A helical minibinder against GrpE

The starting design is an 81-residue, three-helix minibinder that lies along a helical, largely hydrophobic face of GrpE, a co-chaperone from a Myxococcales bacterium. All structures and outcomes described here come from computation, with none measured in the laboratory.

Target sequence: MSDEEVNESVESEDADASEEATDAPDDGAEAAAEEEAPAVEPAPSAADEVAALQRQLEEWKTRAYRSAADLDNLRKRFQKERDELRKFGVEGLIKDLLPVVDNLERAMSHASSGDGLIEGVKMVLRQFTQTMGRYGAEPFDAVGQPFDPTLHEAMTQMVSTEVEPGHVSSVFQRGWMLHGRLVRPAMVIVAKAPEGQDEAEA

Starting binder: SDEAVERLREQLAELVRTHSERAFPSDSEEEREEIVADFVEQFMPLVGEAREAGPVDIDDLIASVTEARRRLAEALAEAAQ

Predicted structure:
């Protein structure tokens, strides 16, 4: 019977009136024979007492089961809401960081390839992108893919010999997803057929 | 220039901190500061390498982060109405 620094779950008696001492004490009991009632009152039959206790037990079982189910349903709902908030709570942060990433990518696209300093910047930019990936944000590759208006926004069309007409020939600005949801479409240039080819098919 | 880098660091840290407070309000302050450290510690070496390489203008990066903070402050003010 521990309780705490000082003992007394008092409680006890507390179960009952307020005094205390040991536990709903509760003691094995044999305060025995505290007093016998006079014989003048009819006692309920043992069957009546068992029936009453059984009914009371069933009532408490029903209440306990309902309360447990209610708590479980509430816990499930809160956990689902919490999971959604954590997944998408960083959307604003990701959107605010993308222009900064874009500026760095744009600056590097104008630098000479093979420069050791530029390769260092590319490595650290990849590490930063991996940090965004730990929070569910990932860029997607658009070059060579068919143009998809649900993922891509076409800035212009240009003749290309490297990809099929109607496919993305280059990416001006990368698109990004957050846990599979589009945060920003890719800004792309779409390949078109060389002049004259369209006439041959018309 | 070194002063601009420190300004950028401070602006970025505050941007991430404000977002982390909104996104994870039940996290402890220490947990939210880990998020700030994740982004700032990975971003600031990139700024250092990009400045050494030459084509990156740190003032453009500061402007981007400052604009993001301005938009965030505006959004928070509208939500409080």
């Amino acid at each position: 019977m521990s309780d705490e620094e000082v003992n007394e779950s008092v409680e006890s008696e507390d179960a009952d009136a307020s005094e205390e001492a040991t536990d709903a004490p509760d003691d094995g009991a044999e305060a025995a024979a505290e007093e016998e009632a006079p014989a003048v009152e009819p006692a309920p039959s043992a069957a009546d007492e068992v029936a009453a206790l059984q009914r009371q037990l069933e009532e408490w079982k029903t209440r306990a089961y309902r309360s447990a189910a209610d708590l479980d349903n509430l816990r499930k709902r809160f956990q689902k809401e919490r999971d959604e908030l954590r997944k998408f709570g960083v959307e604003g942060l990701i959107k605010d960081l993308l222009p900064v990433v874009d500026n760095l990518e744009r600056a590097m696209s104008h630098a000479s390839s093979g420069d050791g300093l530029i390769e260092g910047v590319k490595m650290v930019l990849r590490q930063f992108t991996q940090t965004m990936g730990r929070y569910g944000a990932e860029p997607f590759d658009a070059v060579g893919q068919p143009f998809d208006p649900t993922l891509h926004e076409a800035m212009t069309q240009m003749v290309s010999t490297e990809v099929e007409p109607g496919h993305v020939s280059s990416v001006f600005q990368r698109g990004w997803m957050l846990h599979g949801r589009l945060v920003r479409p890719a800004m792309v240039i779409v390949a078109k057929a060389p002049e004259g080819q369209d006439e041959a098919e018309a | 220039s070194d002063e601009a880098v420190e300004r950028l660091r401070e602006q970025l840290a505050e941007l991430v901190r404000t977002h982390s407070e909104r996104a994870f309000p039940s996290d402890s302050e220490e947990e939210r500061e880990e998020i700030v450290a994740d982004f700032v510690e990975q971003f600031m070496p990139l700024v250092g390498e990009a400045r050494e390489a030459g084509p990156v203008d740190i003032d453009d990066l500061i402007a981007s982060v400052t604009e993001a903070r301005r938009r965030l402050a505006e959004a928070l003010a509208e939500a409080a109405q």

The binder's first helix rests on target Gly89, Gly92, Leu93 and Asp96, and the following loop brings Phe24 and Asp27 to target Arg86. The second helix runs across the target from Tyr135 to Leu117, with binder Phe39, Phe43 and Leu46 in the middle. Another loop reaches target Leu104 and Ile118, and the third helix offers Arg71 to target Asp96. Each design mutates the best binder so far, which I call the parent.

Ala13Ser + Ile35Phe is predicted to bind better than the start. Position 13 has no steady contact with GrpE as either residue. On the second helix, Ile35 touches only target Tyr135, whereas the longer, aromatic Phe35 also reaches target Leu93. That extra hydrophobic packing is the likelier source of the gain, though the mutations are not separated. It comes despite binder Asp38 losing its polar links to target Arg134 and Tyr135. This design becomes the parent.

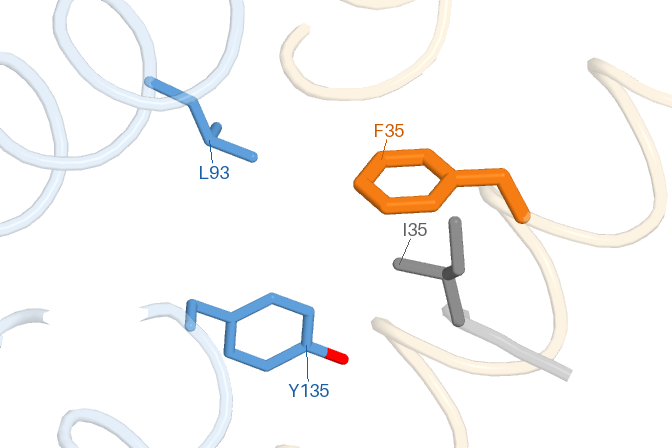
Ile35Phe beside target Leu93 and Tyr135, with the old side chain gray, the new one orange and the target's residues blue. These views use one predicted model apiece and draw its polar contacts as dashes; the text follows the consensus of the predictions, so the two can differ.

With Phe24Tyr + Pro55Leu, predicted affinity falls sharply. In the parent these loop residues sit at opposite ends of the interface, Phe24 against target Arg86 and Pro55 against target Ala111. The variant has no reliable placement on GrpE, so I cannot tell whether the added hydroxyl or the loss of the rigid proline matters more.

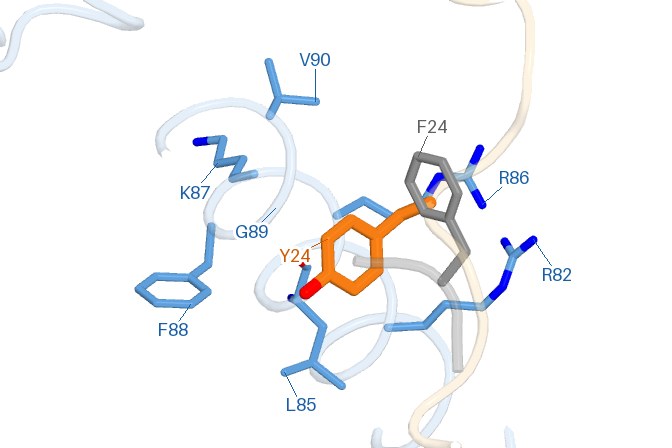
Phe24Tyr overlaid on the parent's pose, near target Arg86, Gly89 and Val90.

Ser20Ile + Pro45Arg ranks lower than the parent. Neither original residue holds a steady contact, and the replacements add little: Ile20 grazes target Val90 and Leu93, and Arg45 just reaches target Gln127. Meanwhile binder Leu15 and Phe35 both lose target Leu93, and the parent's salt bridge from Asp27 to target Arg82 goes. Established contacts seem to have been traded for marginal ones.

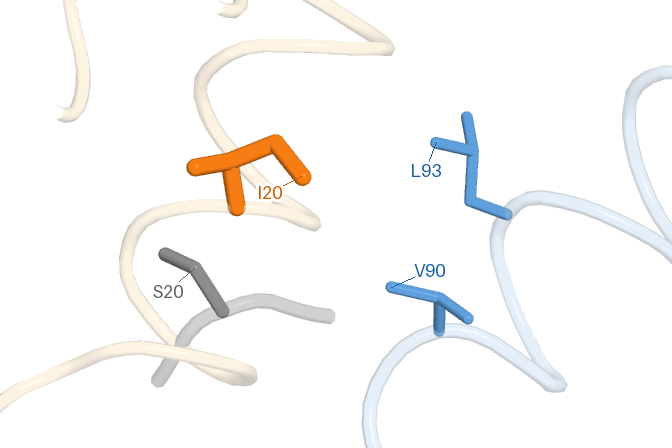
Ser20Ile next to target Val90 and Leu93.

Phe35Ile + Pro55Ala is expected to hurt badly. It removes the ring lying on target Leu93 and Tyr135 and the proline touching target Ala111, and no dependable complex emerges. The starting design docks with Ile35, so that reversion alone seems an incomplete explanation; alanine may also leave the loop looser without adding useful surface.

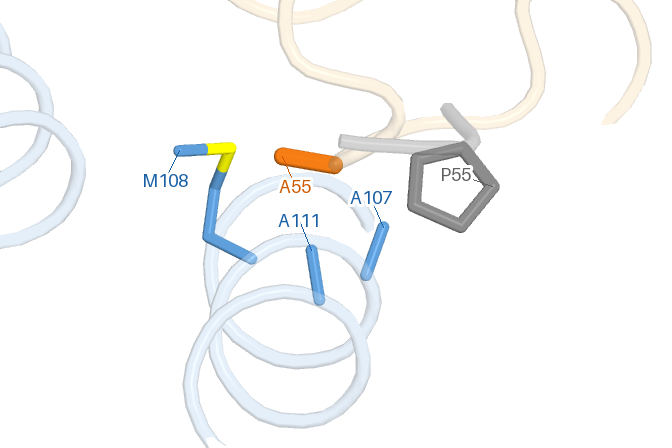
Pro55Ala overlaid on the parent's pose, with target Ala107, Met108 and Ala111.

For His19Asn + Asp38Trp, predicted binding is greatly reduced. His19, on the first helix, lies over target Gly92 and Leu93 and hydrogen-bonds to Asp96 and the Leu93 backbone. Asparagine is shorter and lacks that flat ring, while tryptophan puts considerable bulk where Asp38 only brushes target Tyr135. Either could be disruptive, but the binder's position is too uncertain to say.

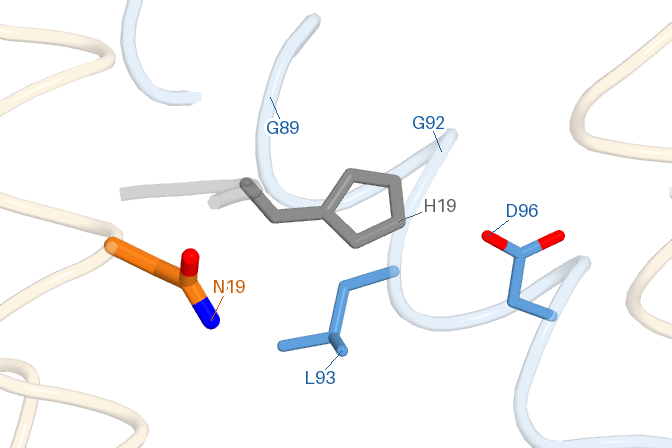
His19Asn overlaid on the parent's pose, facing target Gly92, Leu93 and Asp96.

Gly54Trp + Asp60His is predicted to bind much worse. Loop residue Gly54 has no steady target contact, and Asp60 on the third helix hardly reaches target Asn103, so lost contacts do not explain why the variant fails to settle into a credible pose. Glycine allows backbone angles that tryptophan disfavors, and the loop may need them.

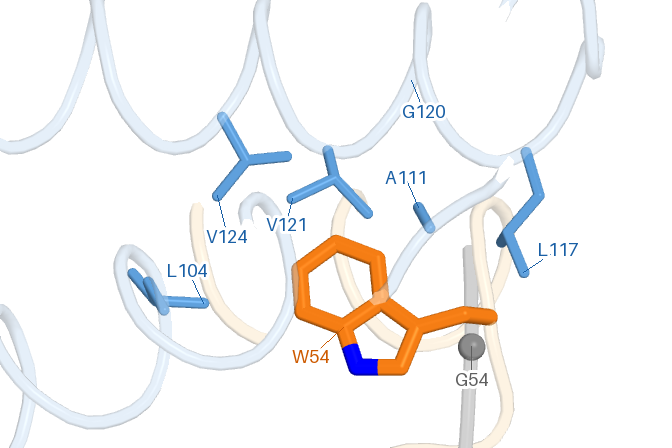
Gly54Trp with target Leu104, Leu117 and Val121 among the surrounding residues.

Ala50Phe + Pro55Glu ranks far below the parent. On the second helix, Ala50 touches target Met108, and Phe50 extends this to Leu104, Ala107 and Val121. Glu55, however, only skims target Ala107 and Ala111, and binder Ser64 loses target Val100. A carboxylate beside this nonpolar patch may be costly, or the ring may crowd the interface. Touching more residues does not guarantee a better fit.

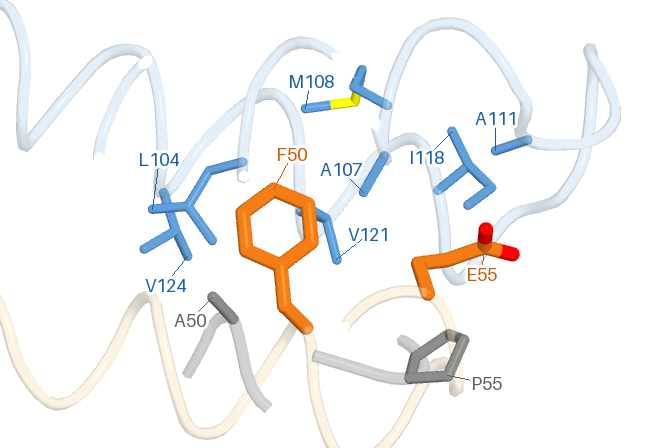
Ala50Phe and Pro55Glu near target Leu104, Ala107, Met108, Ala111 and Val121.

Predicted affinity rises with Gln42Gly + Pro55Leu, and the pair is kept. The binder shifts on the target. Leu55 trades the proline's contact with target Ala111 for Ala107, Ile118 and Val121, a good chemical match for a branched hydrocarbon. On the second helix, Gly42 gives up the glutamine's hydrogen bond to target Tyr135, but binder Asp38 recovers its own bond to that tyrosine and its salt bridge with target Arg134. Removing the glutamine may make room for the shift, so the mutations could be cooperating. Leu55 is evidently acceptable here, which casts suspicion on Tyr24 in the earlier pairing.

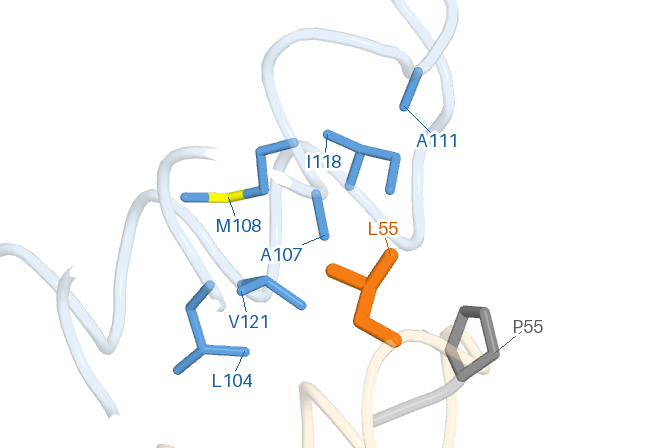
Pro55Leu against target Ala107, Ile118 and Val121.

Phe24Glu + Phe35Tyr is expected to hurt severely. Both of the parent's rings touch target Val90, and Phe35 also covers target Leu93 and Tyr135. The mutations bring a charge and a hydroxyl to this greasy surface, where polar groups would probably shed water without finding partners. The modelling yields no trustworthy pose to test that idea.

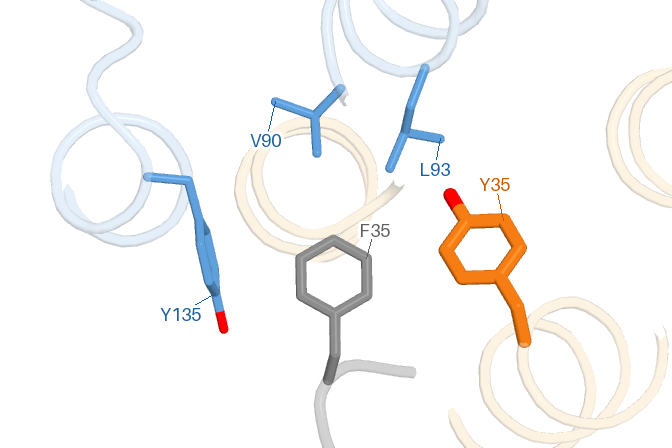
Phe35Tyr overlaid on the parent's pose, beside target Val90, Leu93 and Tyr135.

Predicted binding is improved by Phe39Ile + Pro45Glu, which gives the new parent. Phe39 packs broadly on target Leu93, Leu97, Phe128, Met132 and Tyr135, whereas Ile39 makes only light contact in that area. Glu45 rests on target Val124, which the proline merely grazes. These contacts do not readily explain the gain. Replacing a proline within the second helix may regularize it, though Arg45 accompanied a loss earlier, so removing proline is no guarantee. The smaller residue at 39 might also let the helix seat more comfortably.

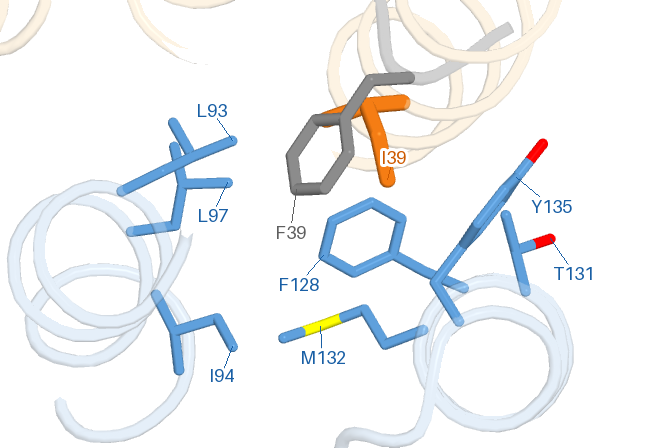
Phe39Ile among target Leu97, Phe128, Thr131 and Tyr135.

Ser26Asp + Ala53Leu leaves predicted binding essentially unchanged, and the parent stays. In the first loop, Asp26 turns a glancing contact with target Arg82 into a salt bridge. At the end of the second helix, Leu53 exchanges the alanine's packing on target Leu117 for light touches there and on Leu104, Ala107 and Val121. Binder Leu55 loses target Ile118 and Val121, and Phe24 loses target Val90, so gains and losses may cancel.

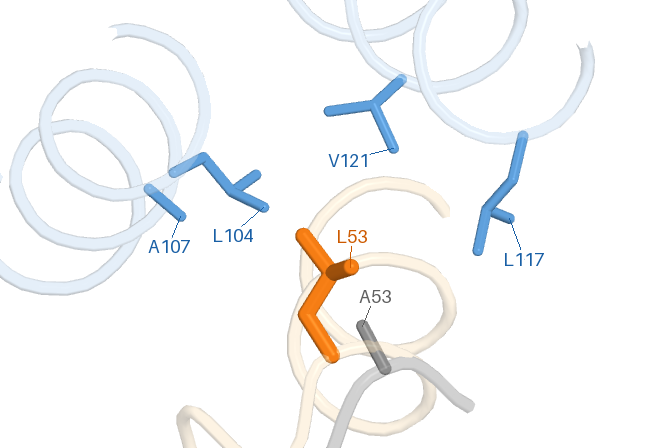
Ala53Leu near target Leu104, Ala107, Leu117 and Val121, with the parent overlaid on the new pose.

Phe24Gly + Glu49Gln is predicted to bind far worse. Glycine strips away the ring that covers target Arg86 and Val90. Glutamine keeps roughly the shape with which Glu49, on the second helix, lies along target Val121 and Val124, but drops its charge. I suspect the more drastic loss of the ring, although there is no convincing pose to inspect.

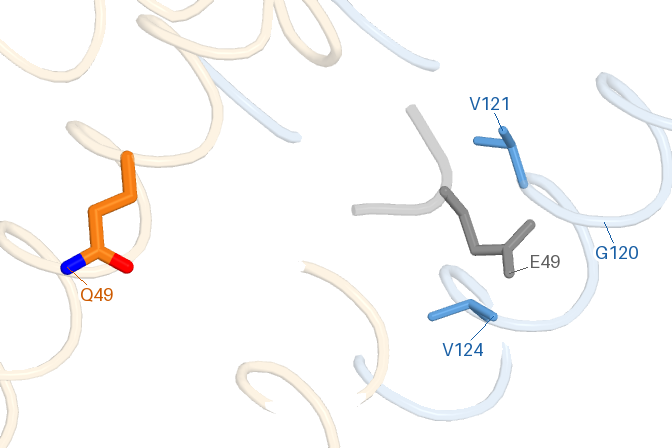
Glu49Gln overlaid on the parent's pose, next to target Gly120, Val121 and Val124.

With Phe24Tyr + Ala53Leu, the design ranks much lower. Tyr24 retains the packing on target Arg86 and Val90, and Leu53 reaches beyond target Leu117 to Ile118 and Val121, while binder Leu55 loses Ile118 and Glu49 loses Val121. These modest changes hardly account for so large a drop. Since Leu53 was tolerated alongside Asp26 and both Tyr24 designs fare badly, the hydroxyl is the stronger suspect.

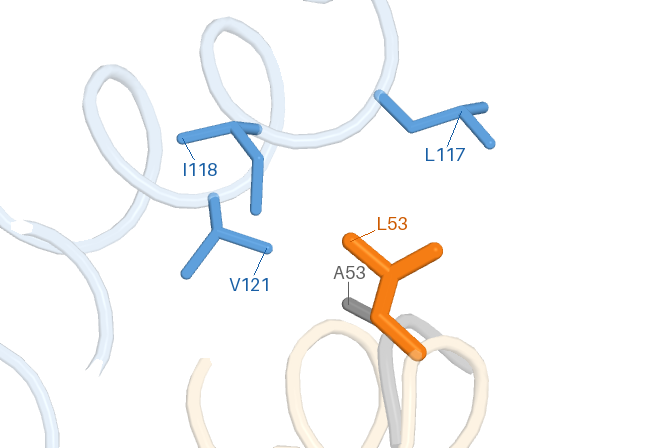
Ala53Leu facing target Leu117, Ile118 and Val121.

Predicted affinity drops steeply for His19Phe + Asp38Glu. Phenylalanine keeps a ring where His19 meets target Gly92 and Leu93, but is larger and entirely nonpolar. Glutamate keeps the charge of Asp38 but lengthens the side chain that engages target Arg134 and Tyr135. The variant finds no well-defined position, suggesting that at least one of these sites needs precise geometry or polarity.

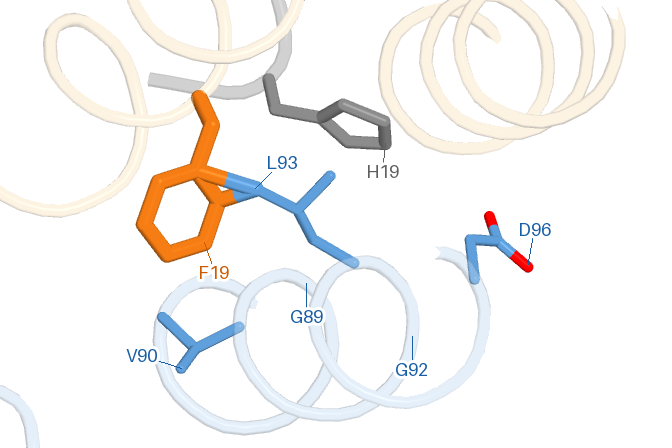
His19Phe near target Gly89, Gly92, Leu93 and Asp96.

Glu49Ala + Ala53Leu ranks about level with the parent, which is retained. Ala49 keeps target Val121 but no longer reaches Val124, so the glutamate's charge looks dispensable here. Leu53 adds target Ile118 and Val121 to the alanine's Leu117, just as binder Leu55 lets go of those same residues. The two leucines appear to compete for one patch.

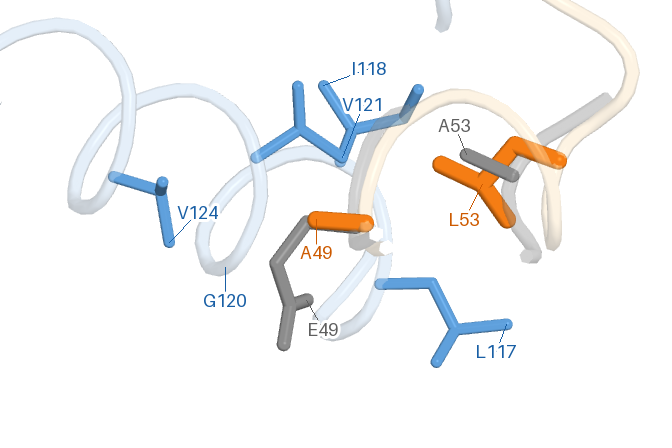
Glu49Ala and Ala53Leu along target Leu117, Ile118, Val121 and Val124.

Leu15Ala + Asp27Glu is expected to hurt considerably. On the first helix, Ala15 is too short to keep the leucine's contact with target Leu93. Glu27 preserves the salt bridge to target Arg86, although nearby binder Pro25 loses target Leu85. Lost hydrophobic cover on Leu93 is the simplest reading, but the longer acid may also displace the loop.

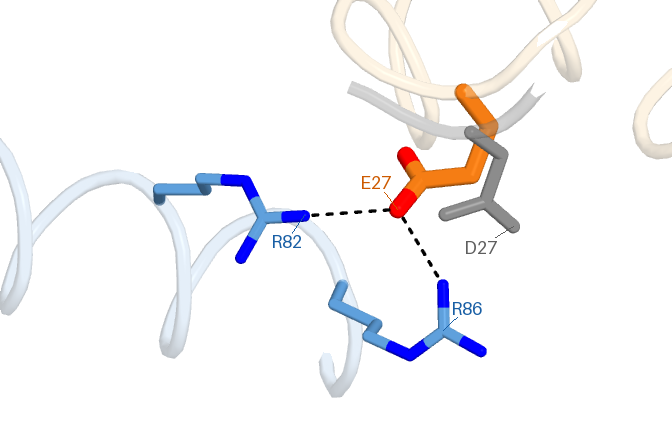
Asp27Glu with target Arg82 and Arg86.

The best design overall carries Ala13Ser + Ile35Phe + Phe39Ile + Gln42Gly + Pro45Glu + Pro55Leu. It is predicted to bind far better than the start, and its interface is modelled with confidence.

Final binder: SDEAVERLREQLSELVRTHSERAFPSDSEEEREEFVADIVEGFMELVGEAREAGLVDIDDLIASVTEARRRLAEALAEAAQ

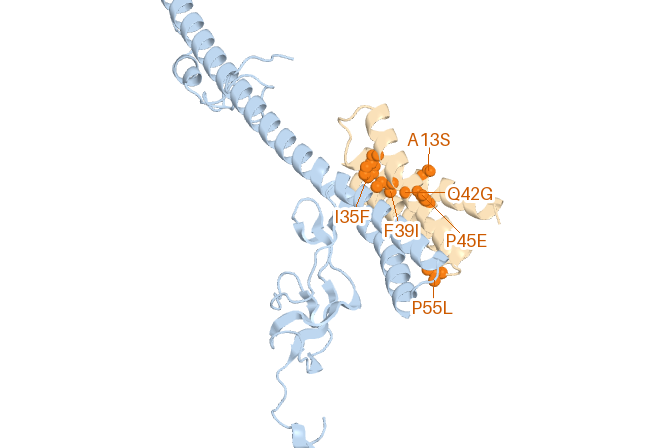
The final complex, with the target pale blue, the binder pale orange and side chains that differ from the start shown as orange spheres.

The predictions favor a binder that covers GrpE's long hydrophobic face with well-fitted nonpolar side chains, with the caveat that every mutation was tried as part of a pair. At one end, they favor Phe24 on target Arg86 and Val90, Phe35 on target Val90, Leu93 and Tyr135, and Leu15 and His19 around target Leu93. Binder Phe43 and Leu46, never varied, cover the middle from target Leu97 to Phe128, while isoleucine suffices at 39, glycine at 42, and Glu45 lies on target Val124. At the other end, Leu55 suits target Leu104, Ile118 and Val121, with alanines at 50 and 53 and glycine at 54 beside it. Salt bridges flank this surface, from binder Asp27, Asp38 and Arg71 to target Arg86, Arg134 and Asp96, respectively.

The predictions argue against polar or tiny replacements for Phe24, a hydroxyl on Phe35, shortening Leu15, a charge at 55, and changing His19 and Asp38 together. Aromatic bulk at 50 or 54 appears only in designs that rank far lower, and a second leucine at 53 brings no predicted gain, apparently because it takes over surface that Leu55 already covers.